# Mutating an antibody Fv against superoxide dismutase

Target, superoxide dismutase: MKILCLDRPLPGATLEKYQPHLLDEVRHTWQAYKNGVVRDIYFRQDRPGVAIFLECASTDEALKALADLPLVKAGLLEFEAIPLGPFVNWELLFAPTNR

Starting Fv, with heavy (HC) and light (LC) chains each numbered sequentially: VH: QVQLVQSGAEVKKPGASVKVSCKGSGYIFLLYSTHWVRQAPGQRLEWIGEIRTVSRITKYNQKFKGRVTLTVDISASTAYMELSSLRSEDTAVYYCARMLTFYIRALDIWGQGTLVTVSS VL: DVVMTQSPLSLPVTPGEPASISCRSSQSLVYSDGQNALNWYLQKPGQSPQLLIYGASTRFSGVPDRFSGSGSGTDFTLKISRVEAEDVGVYYCMQTFGRPYTFGQGTKVEIK

All structures and binding outcomes here were computed predictions, and none was measured.

## 1. HC R105F + LC Y54F

HC Arg105, in CDR-H3, lay against target Pro48. LC Tyr54, in the framework, touched target Thr14 and Leu15 and hydrogen-bonded to the Leu15 backbone. Changing both to phenylalanine was predicted to be strongly deleterious.

The mutant could not be placed reliably on the target. Losing the tyrosine hydroxyl may have contributed, but the two mutations could not be judged separately.

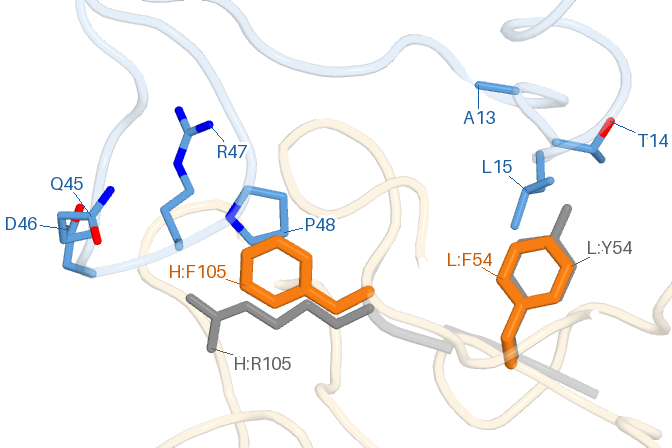
HC R105F and LC Y54F near target Pro48, Thr14 and Leu15, with old side chains gray, new ones orange and target residues blue. Each close-up shows one of several predicted models, with close polar atoms joined by dashes; the text goes by what most predictions agree on, which may be fewer bonds.

## 2. LC Y54I

LC Tyr54, the partner of target Thr14 and Leu15, became isoleucine. Predicted affinity decreased relative to the starting design.

The isoleucine made no lasting contact with the target. It lacked the hydroxyl for the backbone hydrogen bond and was probably too short to replace the ring's packing.

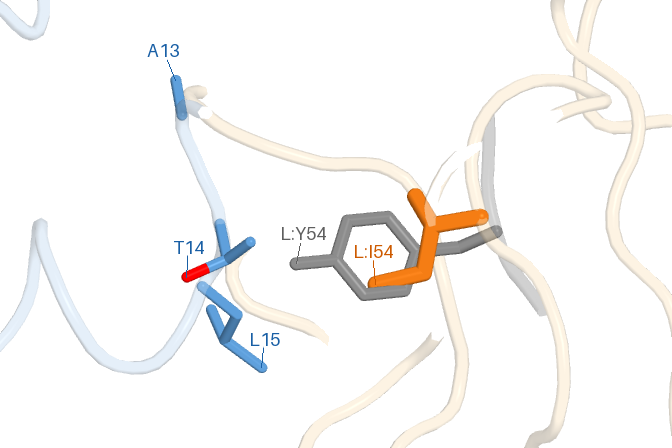
LC Y54I beside target Ala13, Thr14 and Leu15.

## 3. LC D33E

LC Asp33, in CDR-L1, touched target Pro9 and formed a salt bridge with target Arg47. Lengthening it to glutamate was predicted to destabilize the complex.

The glutamate lost both partners and rested against target Arg8. Since the charge was unchanged, the placement of the carboxylate seemed to matter.

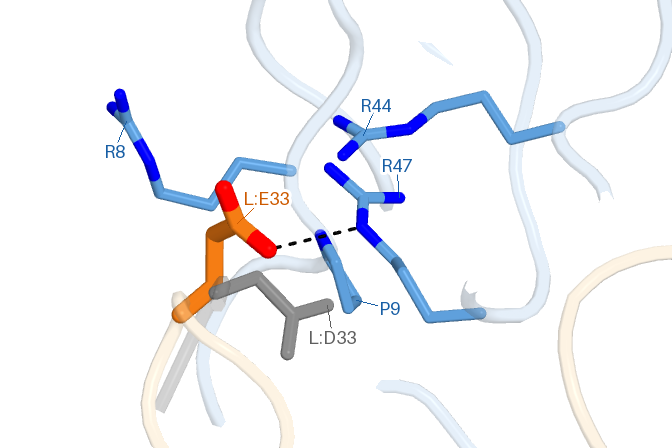
LC D33E among target Arg8, Pro9, Arg44 and Arg47.

## 4. HC Y103K + I104K

Lysines replaced two CDR-H3 residues: HC Tyr103, which contacted target Tyr18, Leu22 and Phe43, and HC Ile104, which contacted target Thr14, Leu15 and Tyr18. Predicted affinity fell sharply, and the starting design remained the incumbent.

No dependable binding pose emerged. Burying two positive charges against this largely nonpolar surface was probably too costly.

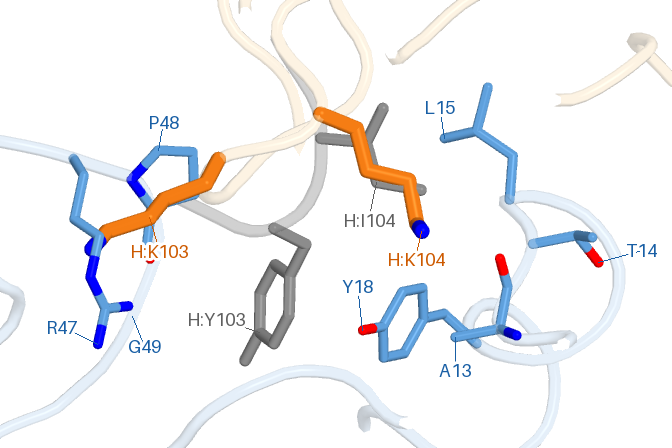
HC Y103K + I104K laid onto the starting design's pose, near target Thr14, Leu15 and Tyr18.

## 5. HC F102G + R105W

HC Phe102, which touched target Phe43 and shared a backbone hydrogen bond with target Gly49, became glycine. HC Arg105, on target Pro48, became tryptophan. The pair was predicted to be beneficial, and this mutant became the incumbent.

The glycine kept the backbone bond, while the tryptophan spread across target Gln45, Asp46, Arg47 and Pro48. HC Thr101 reached target Phe43 and HC Tyr103 reached target Val50, although some packing on target Thr14 and Leu15 disappeared. Broader loop coverage, less positive charge near the target's arginines and more room for neighboring side chains could each have helped.

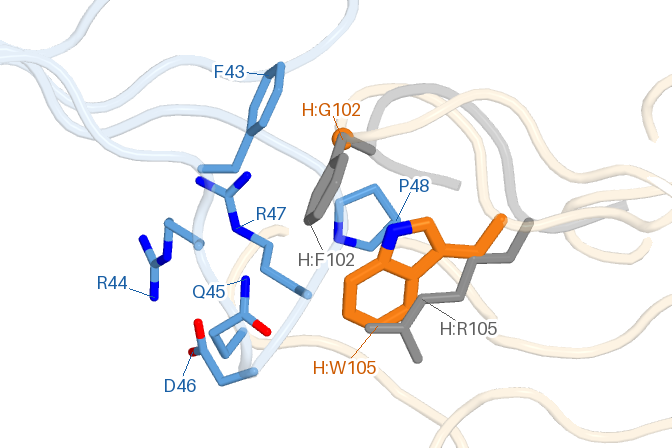
HC F102G + R105W along the target stretch from Phe43 to Pro48.

## 6. HC Y103H + LC S32G

In the incumbent, HC Tyr103 nestled among target Tyr18, Leu22, Phe43, Val50 and Leu71, and LC Ser32 in CDR-L1 hydrogen-bonded to target Arg44. Substituting histidine and glycine, respectively, decreased predicted affinity.

The histidine retained only target Tyr18, and the glycine merely grazed target Arg47. New packing elsewhere on target Thr14 and Leu15 apparently could not offset the smaller, more polar ring and the missing hydrogen bond.

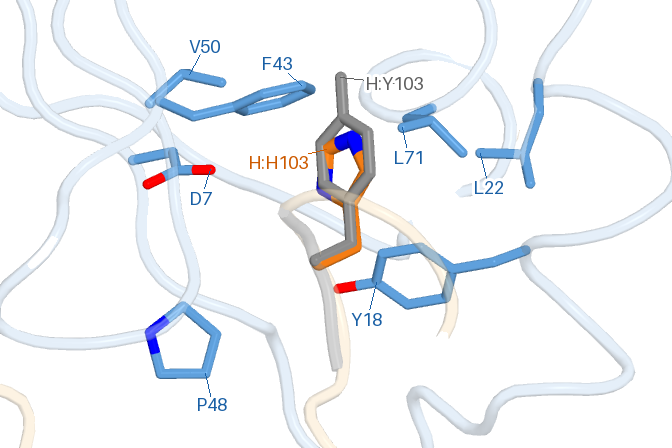
HC Y103H with target Tyr18, Leu22, Phe43, Val50 and Leu71.

## 7. HC T101Y + G102E

Tyrosine replaced HC Thr101, which touched target Phe43, and glutamate replaced HC Gly102, the backbone partner of target Gly49. The combination was predicted to be deleterious.

Both interactions survived, but the glutamate now lay on target Phe43 and Val50, and HC Tyr103 lost contact with them. A charged side chain seemed to have displaced an aromatic ring better suited to that nonpolar patch.

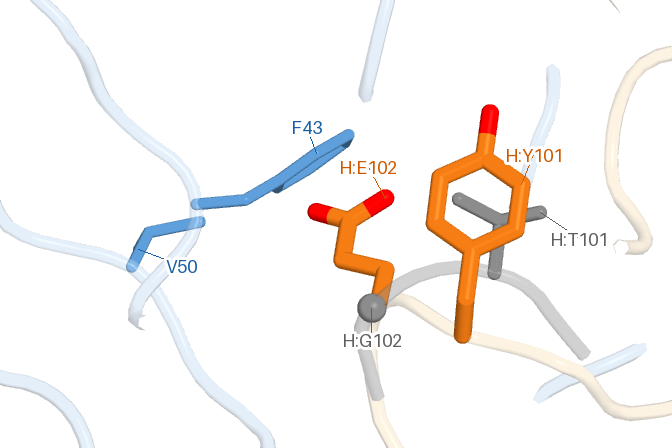
HC T101Y + G102E next to target Phe43 and Val50.

## 8. HC I104Y + LC Y54L

HC Ile104, against target Leu15 and Tyr18, became tyrosine, while LC Tyr54, bonded to the target Leu15 backbone, became leucine. Together they were predicted to destabilize the complex severely.

HC Tyr104 kept both contacts, added target Pro9 and hydrogen-bonded to the backbone of target Ala13. LC Leu54 lost the hydrogen bond and only brushed target Leu15, and HC Ile28 left target Leu23. Mutant 2 suggested that removing LC Tyr54 explained part of the loss, and the bulk of HC Tyr104 may have added to it.

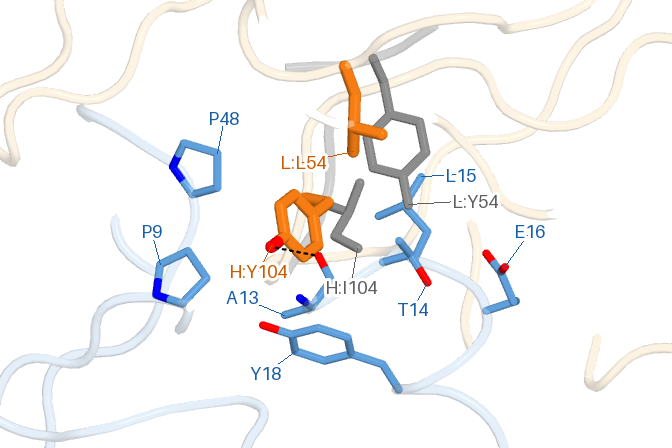
HC I104Y and LC Y54L around target Pro9, Ala13, Leu15 and Tyr18.

## 9. HC T101V + LC S32D

HC Thr101, on target Phe43, became valine, and LC Ser32, hydrogen-bonded to target Arg44, became aspartate. Predicted affinity increased, and both mutations were carried forward.

The valine stayed on target Phe43, with a methyl in place of the hydroxyl. The aspartate formed salt bridges with target Arg44 and Arg47, which plausibly outweighed repulsion from nearby target Asp46. Either mutation, or both, could have produced the gain.

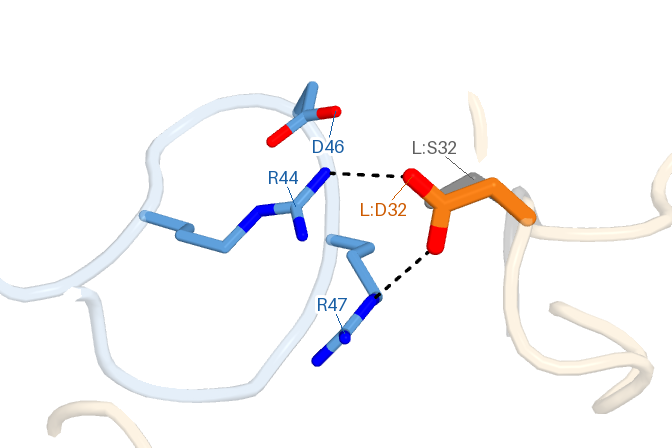
LC S32D with target Arg44, Asp46 and Arg47.

## 10. HC V101Q + G102I

Glutamine replaced HC Val101 on target Phe43, and isoleucine replaced HC Gly102, which bonded to target Gly49. Against the new incumbent, predicted affinity decreased.

Both new residues touched target Phe43, and the isoleucine also touched target Val50, but the backbone bond vanished. Contacts around target Leu15 shifted, and LC Arg99 bonded to the target Gln45 backbone. As in mutant 7, HC Tyr103 lost target Phe43 and Val50, suggesting crowding by the side chain at HC position 102.

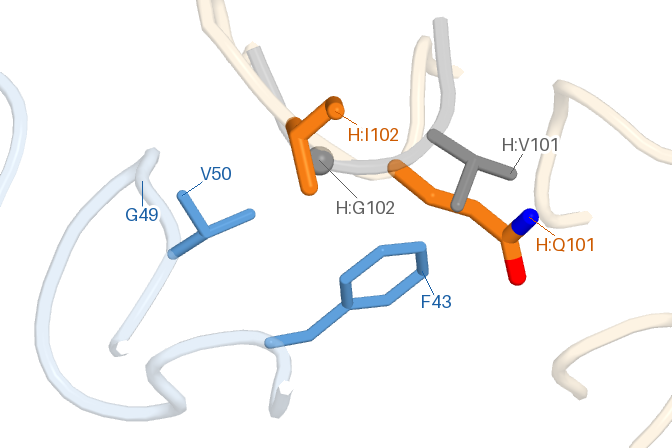
HC V101Q + G102I facing target Phe43, Gly49 and Val50.

## 11. HC V101I + D108Y

HC Val101, on target Phe43, became isoleucine, and HC Asp108, a CDR-H3 contact of target Leu15, became tyrosine. This mutant was predicted to be highly deleterious.

Each position kept its partner, while HC Tyr103 lost target Val50. That modest change did not explain so large a drop.

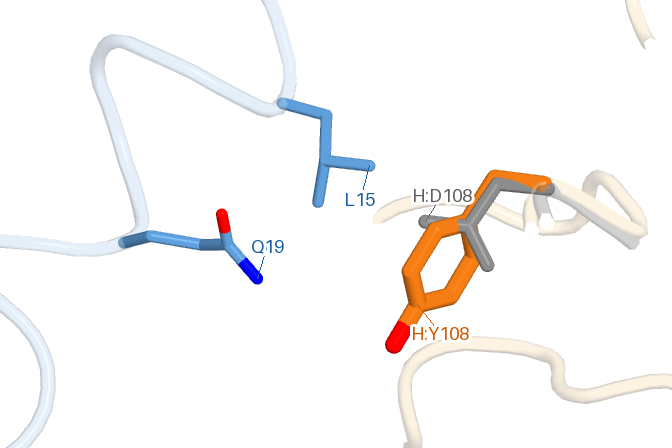
HC D108Y near target Leu15 and Gln19.

## 12. HC L100W + V101Y

In CDR-H3, HC Leu100 contacted target Leu15 and Leu22, and HC Val101 contacted target Phe43. With tryptophan and tyrosine in their places, predicted affinity dropped steeply.

The rings kept those contacts, and the tryptophan added target Tyr18. However, HC Leu31 and HC Tyr103 lost target Leu22, and HC Asp108 lost target Leu15. The extra bulk probably disturbed an already close fit.

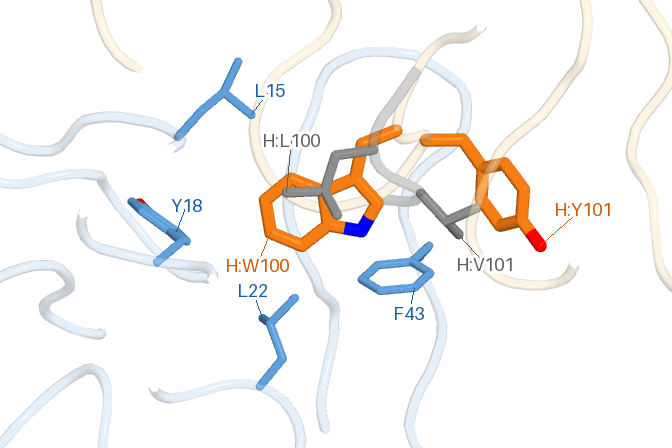
HC L100W + V101Y with target Leu15, Tyr18, Leu22 and Phe43.

## 13. HC W105Q + LC S61H

HC Trp105, covering target Gln45 through Pro48, became glutamine. LC Ser61 in CDR-L2, hydrogen-bonded to target Glu16, became histidine. The changes were predicted to destabilize the complex.

The glutamine reached only target Pro48, and the histidine touched target Glu16 without the hydrogen bond. These losses apparently outweighed new packing of LC Tyr54 and LC Phe60 on target Leu15.

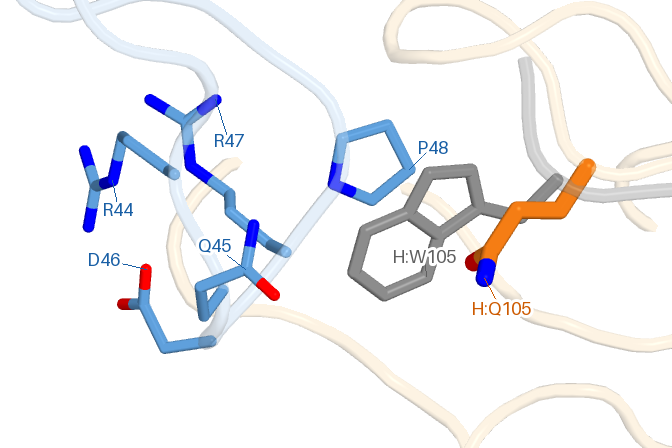
HC W105Q beside the target loop from Arg44 to Pro48.

## 14. HC Y32T + W105F

Threonine replaced HC Tyr32 in CDR-H1, which hydrogen-bonded to target Gln19, and phenylalanine replaced HC Trp105 on target Gln45 through Pro48. A large decrease in predicted affinity followed.

The threonine had no persistent partner, the phenylalanine covered only target Arg47 and Pro48, and HC Ile104 lost target Tyr18. Both replacements probably lacked reach, though their shares of the loss were unknown.

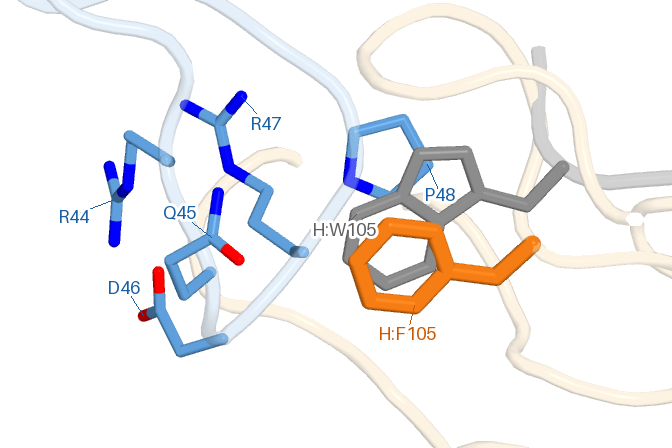
HC W105F with target Gln45, Asp46, Arg47 and Pro48.

## 15. HC A106V

HC Ala106, in CDR-H3, made no consistent contact with the target. Valine there was predicted to stabilize the complex, and the mutant became the incumbent.

The valine only skimmed target Leu15, so direct contact explained little. Its branched side chain may have supported the bound shape of CDR-H3.

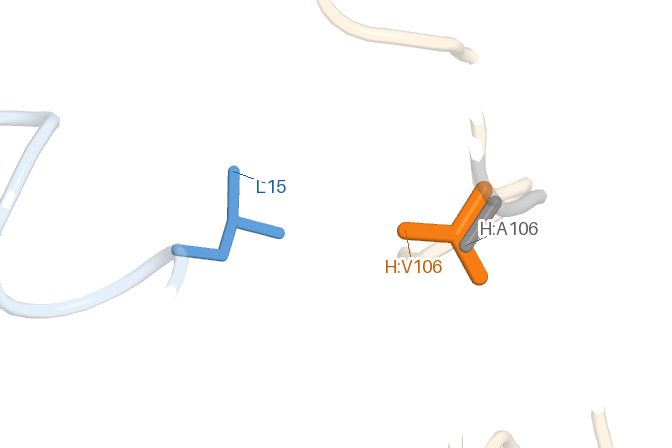
HC A106V near target Leu15.

## 16. HC L31F

HC Leu31, in CDR-H1, rested on target Leu22. Exchanging it for phenylalanine was predicted to be neutral, and the incumbent kept leucine.

The ring touched both target Leu22 and Leu23. The position seemed to accept either hydrophobic residue, with no evident benefit from the added contact.

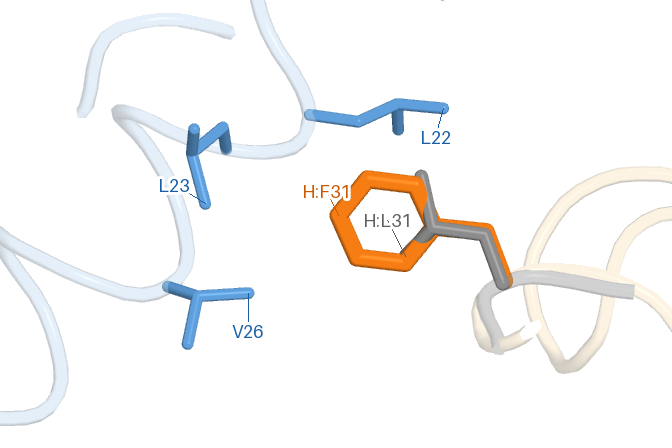
HC L31F alongside target Leu22, Leu23 and Val26.

## Final design

The best design was mutant 15, carrying HC T101V + F102G + R105W + A106V + LC S32D. Its interface was modelled with confidence, and its predicted affinity was far above that of the starting Fv.

Final sequence: VH: QVQLVQSGAEVKKPGASVKVSCKGSGYIFLLYSTHWVRQAPGQRLEWIGEIRTVSRITKYNQKFKGRVTLTVDISASTAYMELSSLRSEDTAVYYCARMLVGYIWVLDIWGQGTLVTVSS VL: DVVMTQSPLSLPVTPGEPASISCRSSQSLVYDDGQNALNWYLQKPGQSPQLLIYGASTRFSGVPDRFSGSGSGTDFTLKISRVEAEDVGVYYCMQTFGRPYTFGQGTKVEIK

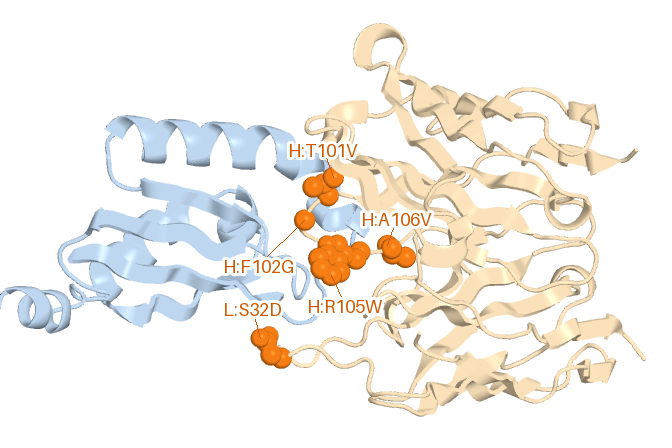
The final complex, with the target pale blue, the binder pale orange and side chains that differ from the start as orange spheres.

## What the predictions favored

CDR-H3 carried the nonpolar core of the interface. The predictions favored HC Tyr103 among target Tyr18, Leu22, Phe43, Val50 and Leu71, flanked by aliphatic HC Leu100, Val101 and Ile104. HC Gly102 appeared to leave room for that tyrosine while bonding to target Gly49, the broad ring of HC Trp105 covered target Gln45 through Pro48, and HC Val106 seemed to help indirectly. Most of these preferences were inferred from paired mutations.

Around the core, the predictions favored short acidic side chains, LC Asp32 and Asp33, facing target Arg44 and Arg47. Hydroxyls on HC Tyr32, LC Tyr54 and LC Ser61 supplied hydrogen bonds to target Gln19, the Leu15 backbone and Glu16, respectively.

The predictions disfavored mutants that put charge at HC positions 102 to 104, added large rings at HC 100, 101, 104 or 108, shrank HC Tyr103 or Trp105, lengthened LC Asp33 or removed LC Tyr54. Extra contacts from a larger side chain were a poor guide, especially when its neighbors lost theirs.